# Fitting a helical minibinder to a phosphatase's loops

A surface built mostly from loops poses an awkward chemical problem: exposed backbone and polar side chains lie beside nonpolar patches, and a binder must cover the patches without stranding polar groups away from water. Here that surface belonged to a protein-tyrosine-phosphatase from Gemmatimonadota, and the binder had 64 residues. All structures and outcomes were computed, and none was checked by experiment.

Target sequence: MSEGRRETPDLARVRNLLFVCTGNTCRSPMAEVLARAALAARLPDVAVESAGTFAAPGVPAAEDARAVTARHGLDLEDHRSRPLTPDMAARADLVLCMSESHRRSASELGAGGRAVLLSHYLPEGDPLRDRSIVDPVGGGPEAYRDAFEVLERAVDDLAARLIQARAGRPGRRDED

Starting binder: NKEEKLKYFKEESRENSKILKQYLKYVEKEYKETGDEEKAAKLLKEIIKANIKFVEKMIKILLQ

Backbone model:
């Protein structure tokens, strides 16, 4: 459980996050915008990107993904899909994957152990922790809302850890 | 083993098919709205590239 958080790369060194799903039109764009918003005030130096294991470039996020994002006060209208490339996988300090299939693909493209399930960052006790985040395609607005909420919980926990890791090292104080 | 390979093939094919349909629907919608033949063709070429990579991945798994 808690040890899984310690199996990830050194969070204090993370400067580039990459979210990965299949099409880069639903789950990973929503996670990207959530992470960018969660980190903007405290860790503005962290680059946040997303890509798809089966994606063509230049396609906007799905209509239902844009709608649910807007209802939560965030904007996904500028998102354009991107295929996952070896250069992206190599560049990212942490590759956050929606499923084990995505994790394996990213790992093989060069991310290695830096590719992890995003759901690993769900709070301890969450029944969806360490499970694939359900693909909302075809499920209508409710499926997109459910996926968005899972992504939000996981991203908020990840962001909190990144913030704490960076603040806890030098001269700040975290714990002591 | 053969059973694990078949399970992997089925799961990946199902996921890929859903996303392919979504991309093709987008190309159709964009072409209907804009009439931009070059953009539609370029997107279709990129979709073909993604499908080729998918098939190559499946071949690799089968031959392991």
């Amino acid at each position: 459980m808690s040890e899984g958080r310690r199996e990830t790369p050194d969070l204090a060194r993370v400067r580039n996050l990459l979210f990965v799903c299949t099409g880069n039109t639903c789950r990973s764009p929503m996670a990207e915008v959530l992470a960018r918003a969660a980190l903007a005030a405290r860790l503005p130096d962290v680059a946040v990107e997303s890509a798809g294991t089966f994606a063509a470039p230049g396609v906007p996020a799905a209509e239902d993904a844009r709608a649910v994002t807007a209802r939560h006060g965030l904007d996904l209208e500028d998102h354009r899909s991107r295929p996952l490339t070896p250069d992206m996988a190599a560049r990212a300090d942490l590759v956050l994957c929606m499923s084990e299939s995505h994790r394996r693909s990213a790992s093989e493209l060069g991310a290695g152990g830096r590719a992890v399930l995003l759901s690993h960052y769900l709070p301890e006790g969450d029944p969806l922790r360490d499970r694939s985040i359900v693909d909302p395609v075809g499920g209508g607005p409710e499926a997109y809302r459910d996926a968005f909420e899972v992504l939000e919980r996981a991203v908020d926990d990840l962001a909190a850890r990144l913030i704490q890791a960076r603040a806890g090292r030098p001269g700040r104080r975290d714990e002591d | 083993n053969k059973e694990e390979k078949l399970k992997y093939f089925k799961e990946e094919s199902r996921e890929n098919s859903k996303i392919l349909k979504q991309y093709l629907k987008y190309v159709e919608k964009e072409y209907k709205e804009t009439g931009d033949e070059e953009k539609a063709a370029k997107l279709l070429k990129e979709i073909i590239k993604a499908n080729i990579k998918f098939v190559e991945k499946m071949i690799k798994i089968l031959l392991q």

Initially, the binder's first helix ran from target S101, past T22, G23 and T25, to V59 and P60. Its second helix lay against target F54, A56 and P57. Each mutant was made from the running best and compared with it.

## The loop from target F54 to P60

The A50L edit was predicted to improve binding. Binder A50 had touched only target F54, whereas leucine also reached A55 and A56, plausibly burying more nonpolar surface. Elsewhere, binder K29 gained a salt bridge to target E63. This mutant became the running best.

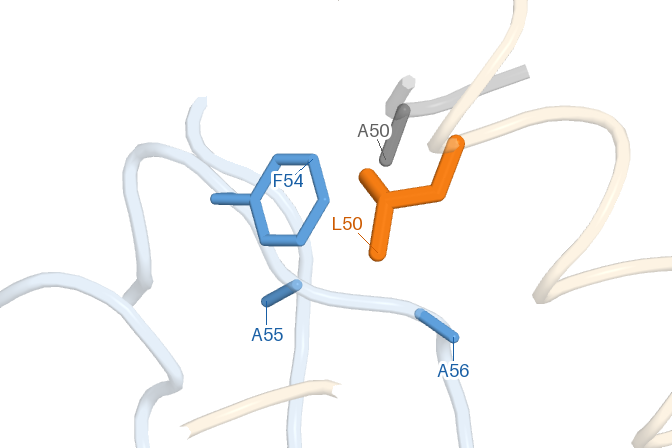
A50L beside target F54, A55 and A56, with the old side chain gray, the new one orange and target residues blue. Each close-up shows one of several predicted models, with close polar atoms joined by dashes; a bond that most other predictions lack is treated as absent in the text.

Y26L scored about level with the running best and was not kept. Leucine retained the tyrosine's contacts with target V59 and P60 and added T25 and A62, while binder E12 lost its hydrogen bond to target S101. An aromatic ring appeared dispensable at position 26.

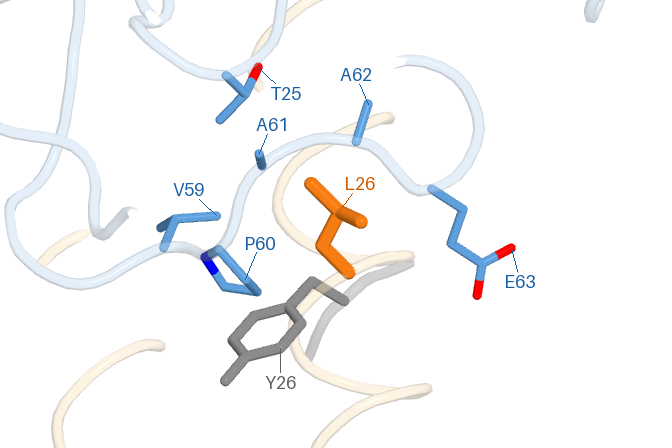
Y26L with target T25 and V59 through E63.

Predicted affinity decreased sharply with Y23V, Y26V, E46I and L50F together. The original binder residues had lined target A55, A56, P57, V59 and P60, among others, but the mutant could not be placed reliably. Shortening both tyrosines may have removed too much packing, though no single edit could be blamed.

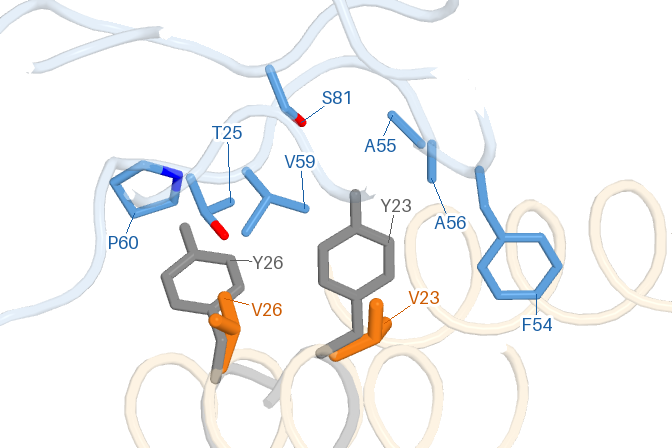
Y23V and Y26V laid onto the earlier pose, near target T25, F54, A56, V59 and P60.

## Target T25, F54 and the polar edges

Q22T was predicted to impair binding. The binder's glutamine had packed against target T25 and hydrogen-bonded to it, while threonine only grazed T25 and V137. It was probably too short to span the gap.

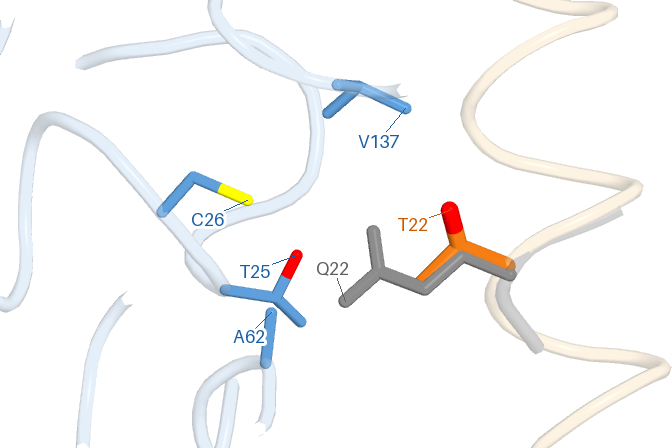
Q22T with target T25, C26, A62 and V137.

Combining E12K, N16Y, Q22L and L50I left predicted affinity essentially unchanged, and none was carried forward. Binder K12 still hydrogen-bonded to target S101, Y16 added target T22 to its F54 contact, and I50 touched the same residues as leucine. Binder L22 packed against target T25 without a hydrogen bond, hinting that reach mattered more than polarity there.

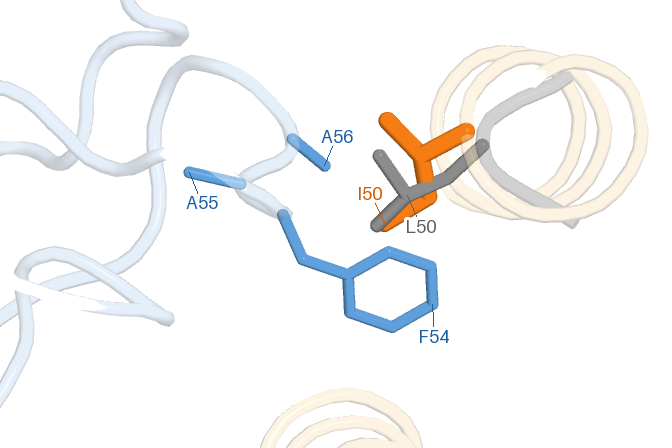
L50I beside target F54, A55 and A56.

On its own, L50Y scored far below the running best. The binder shifted to a different pose, with tyrosine against target T22 and F54 and no longer against A55 and A56. The large ring probably did not fit the space that leucine had occupied.

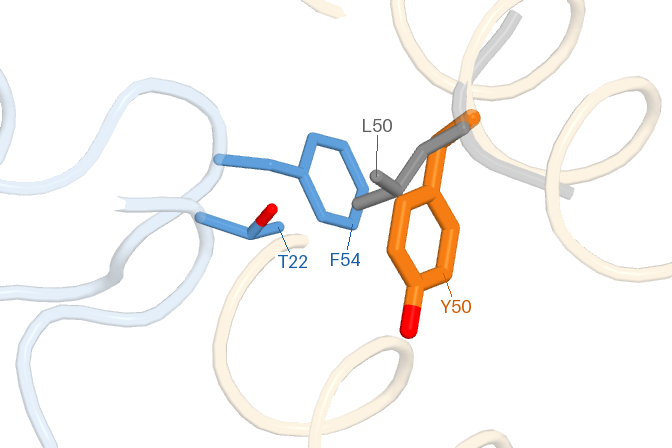
L50Y near target T22 and F54, with the old binder laid onto the new pose.

The pair E12K and K29G brought a large decrease in predicted affinity. Binder K12 kept the hydrogen bond to target S101, but G29 lost the salt bridge to target E63, and glycine also tends to destabilize helices. Since E12K had been tolerated in another combination, K29G was the likelier cause, although it was not tested alone.

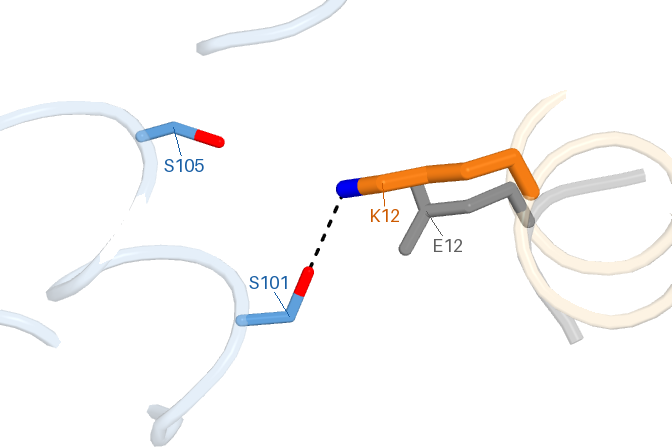
E12K with target S101 and S105.

## Around target T22, G23 and F54

With I19T, predicted affinity increased, and the mutant became the running best. Isoleucine had touched target T22, G23 and F54, and threonine kept G23 and F54. Binder E15 gained packing against target D135, and binder L43 against V59, while binder L20 drew away from F54. A smaller side chain may have let the helices settle differently, but the contacts offered no clear explanation.

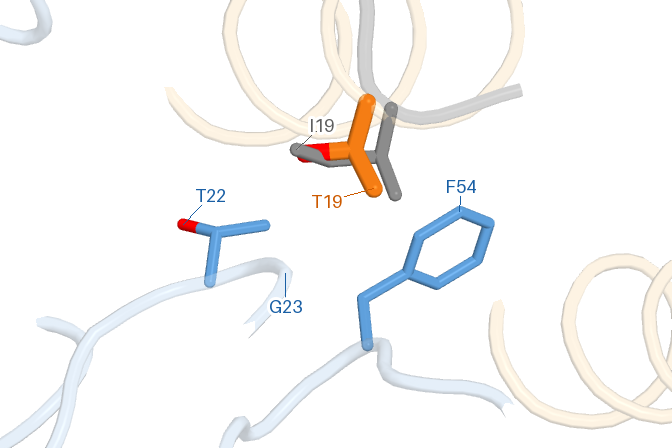
I19T with target T22, G23 and F54.

E15D with L50K scored below the running best. Binder E15 had hydrogen-bonded to target T22 and formed a salt bridge with R27. The shorter aspartate did neither, yet remained near the like charge of target D135. Binder K50 lost target A56 and brought a charge to a nonpolar patch. Either edit could have been costly.

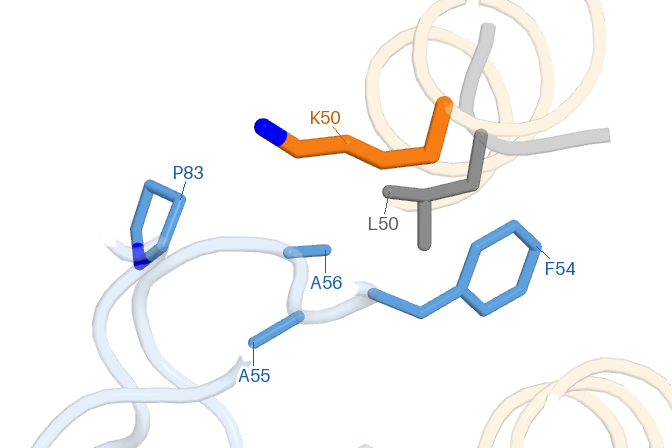
L50K with target F54, A55, A56 and P83.

Predicted affinity decreased with N16H alone. Asparagine had rested against target F54, whereas histidine found no lasting partner. Binder T19 also lost F54, and binder Q22 its hydrogen bond to target T25, suggesting that the ring disturbed its neighbors in this background.

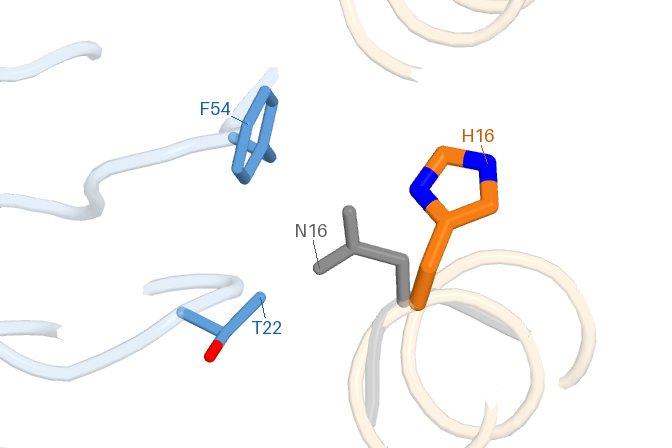
N16H with target T22 and F54.

L20A and N51L together were predicted to improve binding, and both entered the running best. The old residues had only brushed target F54, but both new ones packed against it. Trimming one side chain while making the other nonpolar plausibly gave that ring a snugger seat. Binder K18 also gained a salt bridge to target D135 and a hydrogen bond to the V137 backbone.

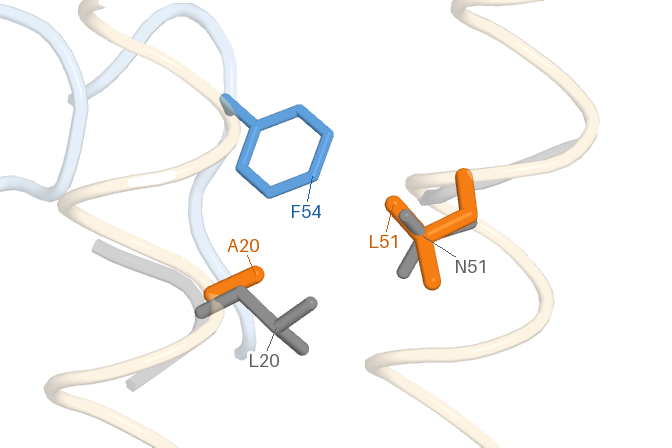
N51L and L20A around target F54.

## Target T25 and the loop carrying D135 and V137

Q22F with K57E made no appreciable difference to predicted binding and was set aside. Binder F22 exchanged glutamine's hydrogen bond to target T25 and its V137 contact for packing against T25 and A62. Binder E57 gave up lysine's hydrogen bond to target S105. Either both edits mattered little or their effects canceled.

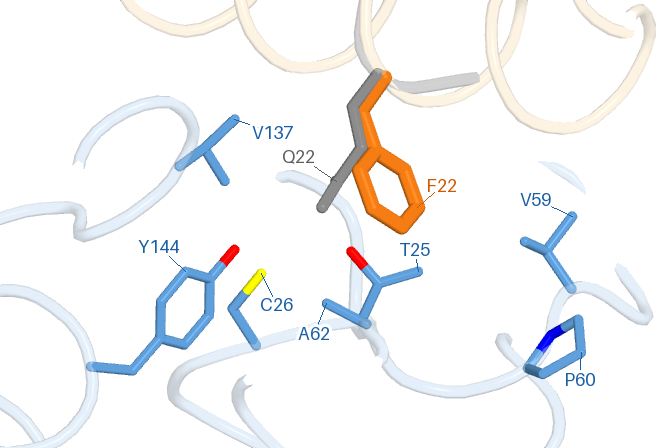
Q22F among target T25, C26, V59, P60, A62, V137 and Y144.

A mutant carrying Y8H, E15H, N16Y and L50Y scored far below the running best. In its altered pose, binder H8 met target G138 in place of R104, H15 touched V137 and lacked glutamate's bonds to target T22 and R27, and Y16 lost F54. Binder Y50 again sat against target T22 and F54. L50Y had been very damaging alone, so it might have sufficed here.

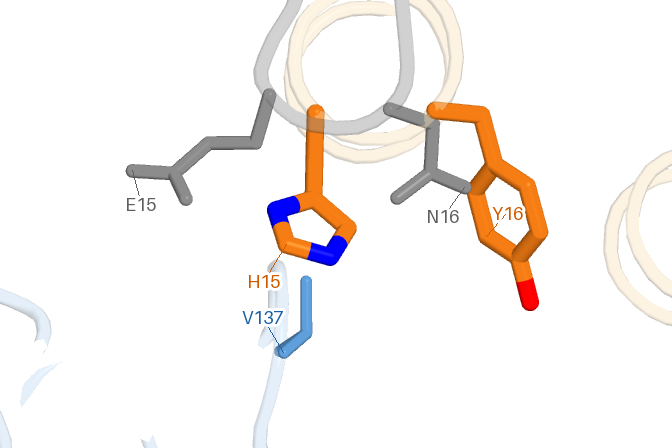
E15H and N16Y with target V137, the old binder laid onto the new pose.

Together, K18I, T19M, Q22F and Y26F were predicted to impair binding. Binder I18 still touched target V137 but lost lysine's polar bonds. Binder M19 added target G23, F22 packed against T25, A62 and V137, and F26 kept V59 and P60. Binder E15, though unedited, lost its salt bridge to target R27, a loss that the added nonpolar contact may not have repaid.

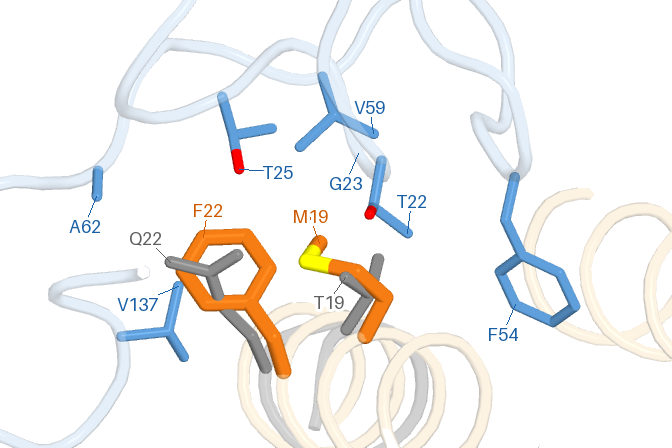
Q22F and T19M with target T22, G23, T25, F54, V59, A62 and V137.

K18M scored about the same as the running best, which stayed in place. Methionine preserved the packing against target V137 while giving up the D135 salt bridge and the backbone hydrogen bond. Those bonds apparently contributed little, as is common where water competes for polar groups.

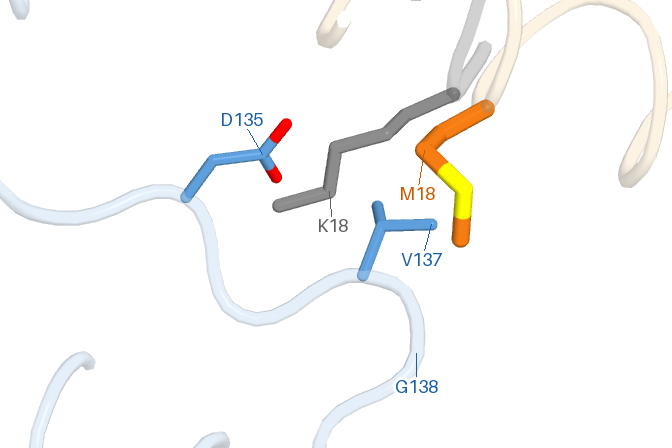
K18M with target D135, V137 and G138.

## From target G23 and T25 to V59

The combination of N16H, K18R, Q22F and Y23F scored above the running best and replaced it. Binder H16 now touched target T22 as well as F54, R18 kept only the V137 packing, and F22 lay against T25 and A62. Binder F23 lost tyrosine's hydrogen bonds to the target G23 and A56 backbone but packed against G23, T25, A55, A56 and V59. Neighboring phenylalanines may have formed a better nonpolar face, though no edit could take sole credit. N16H had scored lower alone, so it was either outweighed or better accommodated here.

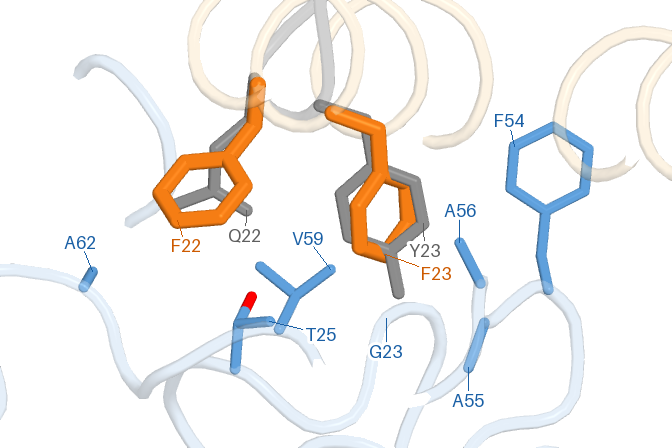
Y23F and Q22F with target G23, T25, F54, A55, A56, V59 and A62.

F22P, Y26R, L50I and K57R were together predicted to impair binding severely. No trustworthy pose emerged to compare with the earlier packing against target T25, A62, V59 and P60. Proline within a helix and a charge facing a nonpolar patch were both plausible causes.

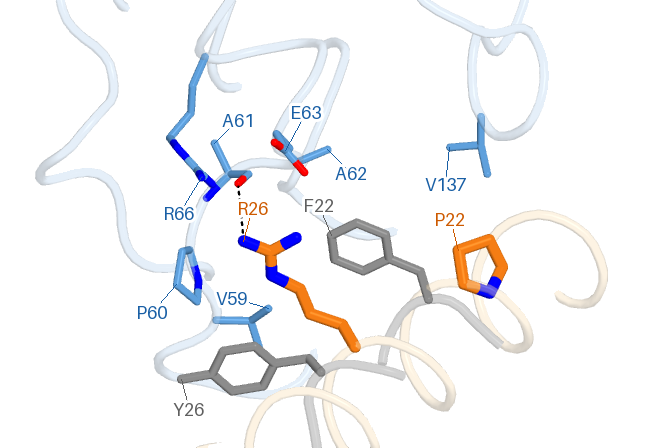
Y26R and F22P with target V59 through E63, R66 and V137.

Predicted affinity decreased steeply with E15N, F23W, L43Y and K57H. Binder N15 lost glutamate's bonds to target T22 and R27, while W23 touched the same residues as phenylalanine. Positions 43 and 57 made little contact before or after. Binder A20 and L51 both left target F54, so a bulky tryptophan prying at the interface was as plausible a cause as the lost salt bridge.

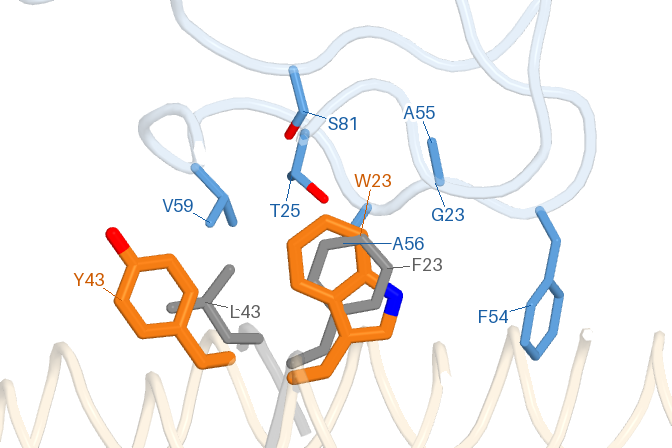
F23W and L43Y with target G23, T25, F54, A55, A56, V59 and S81.

## The whole interface

The best design overall carried N16H, K18R, I19T, L20A, Q22F, Y23F, A50L and N51L. It scored far above the start, and its interface was predicted with confidence.

Final binder: NKEEKLKYFKEESREHSRTAKFFLKYVEKEYKETGDEEKAAKLLKEIIKLLIKFVEKMIKILLQ

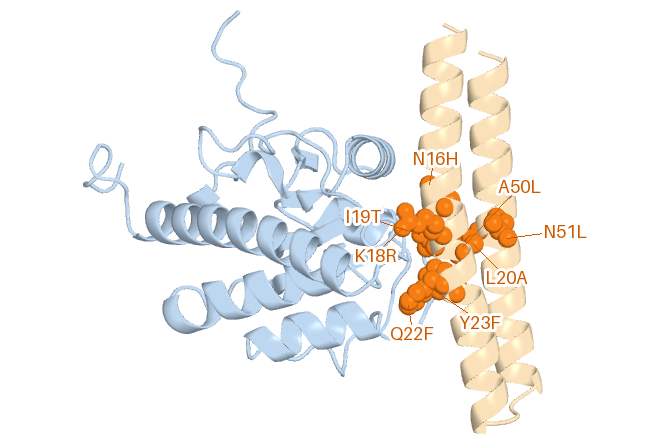
The final complex, with the target pale blue, the binder pale orange and side chains differing from the start as orange spheres.

The predictions favored a closely fitted, largely nonpolar seat for target F54, formed by binder H16, T19, A20, L50, L51 and the binder's own F54. Position 50 suited a medium aliphatic side chain, and positions 19 and 20 suited small ones. Beside this seat, the best design placed F23 across target G23, T25, A55, A56 and V59, a long side chain at 22 to reach T25, and tyrosine at 26 against V59 and P60, where leucine had also served.

Among polar contacts, the predictions favored keeping binder E15 paired with target R27 and T22, and binder K29 with target E63, although both inferences came from combined edits. Position 18 seemed to need only a chain long enough to touch target V137. The clearest things to avoid were tyrosine at 50 and threonine at 22. Less directly, the predictions argued against proline or glycine in the first helix, shrinking positions 23 and 26 together, and putting charges against the nonpolar patches.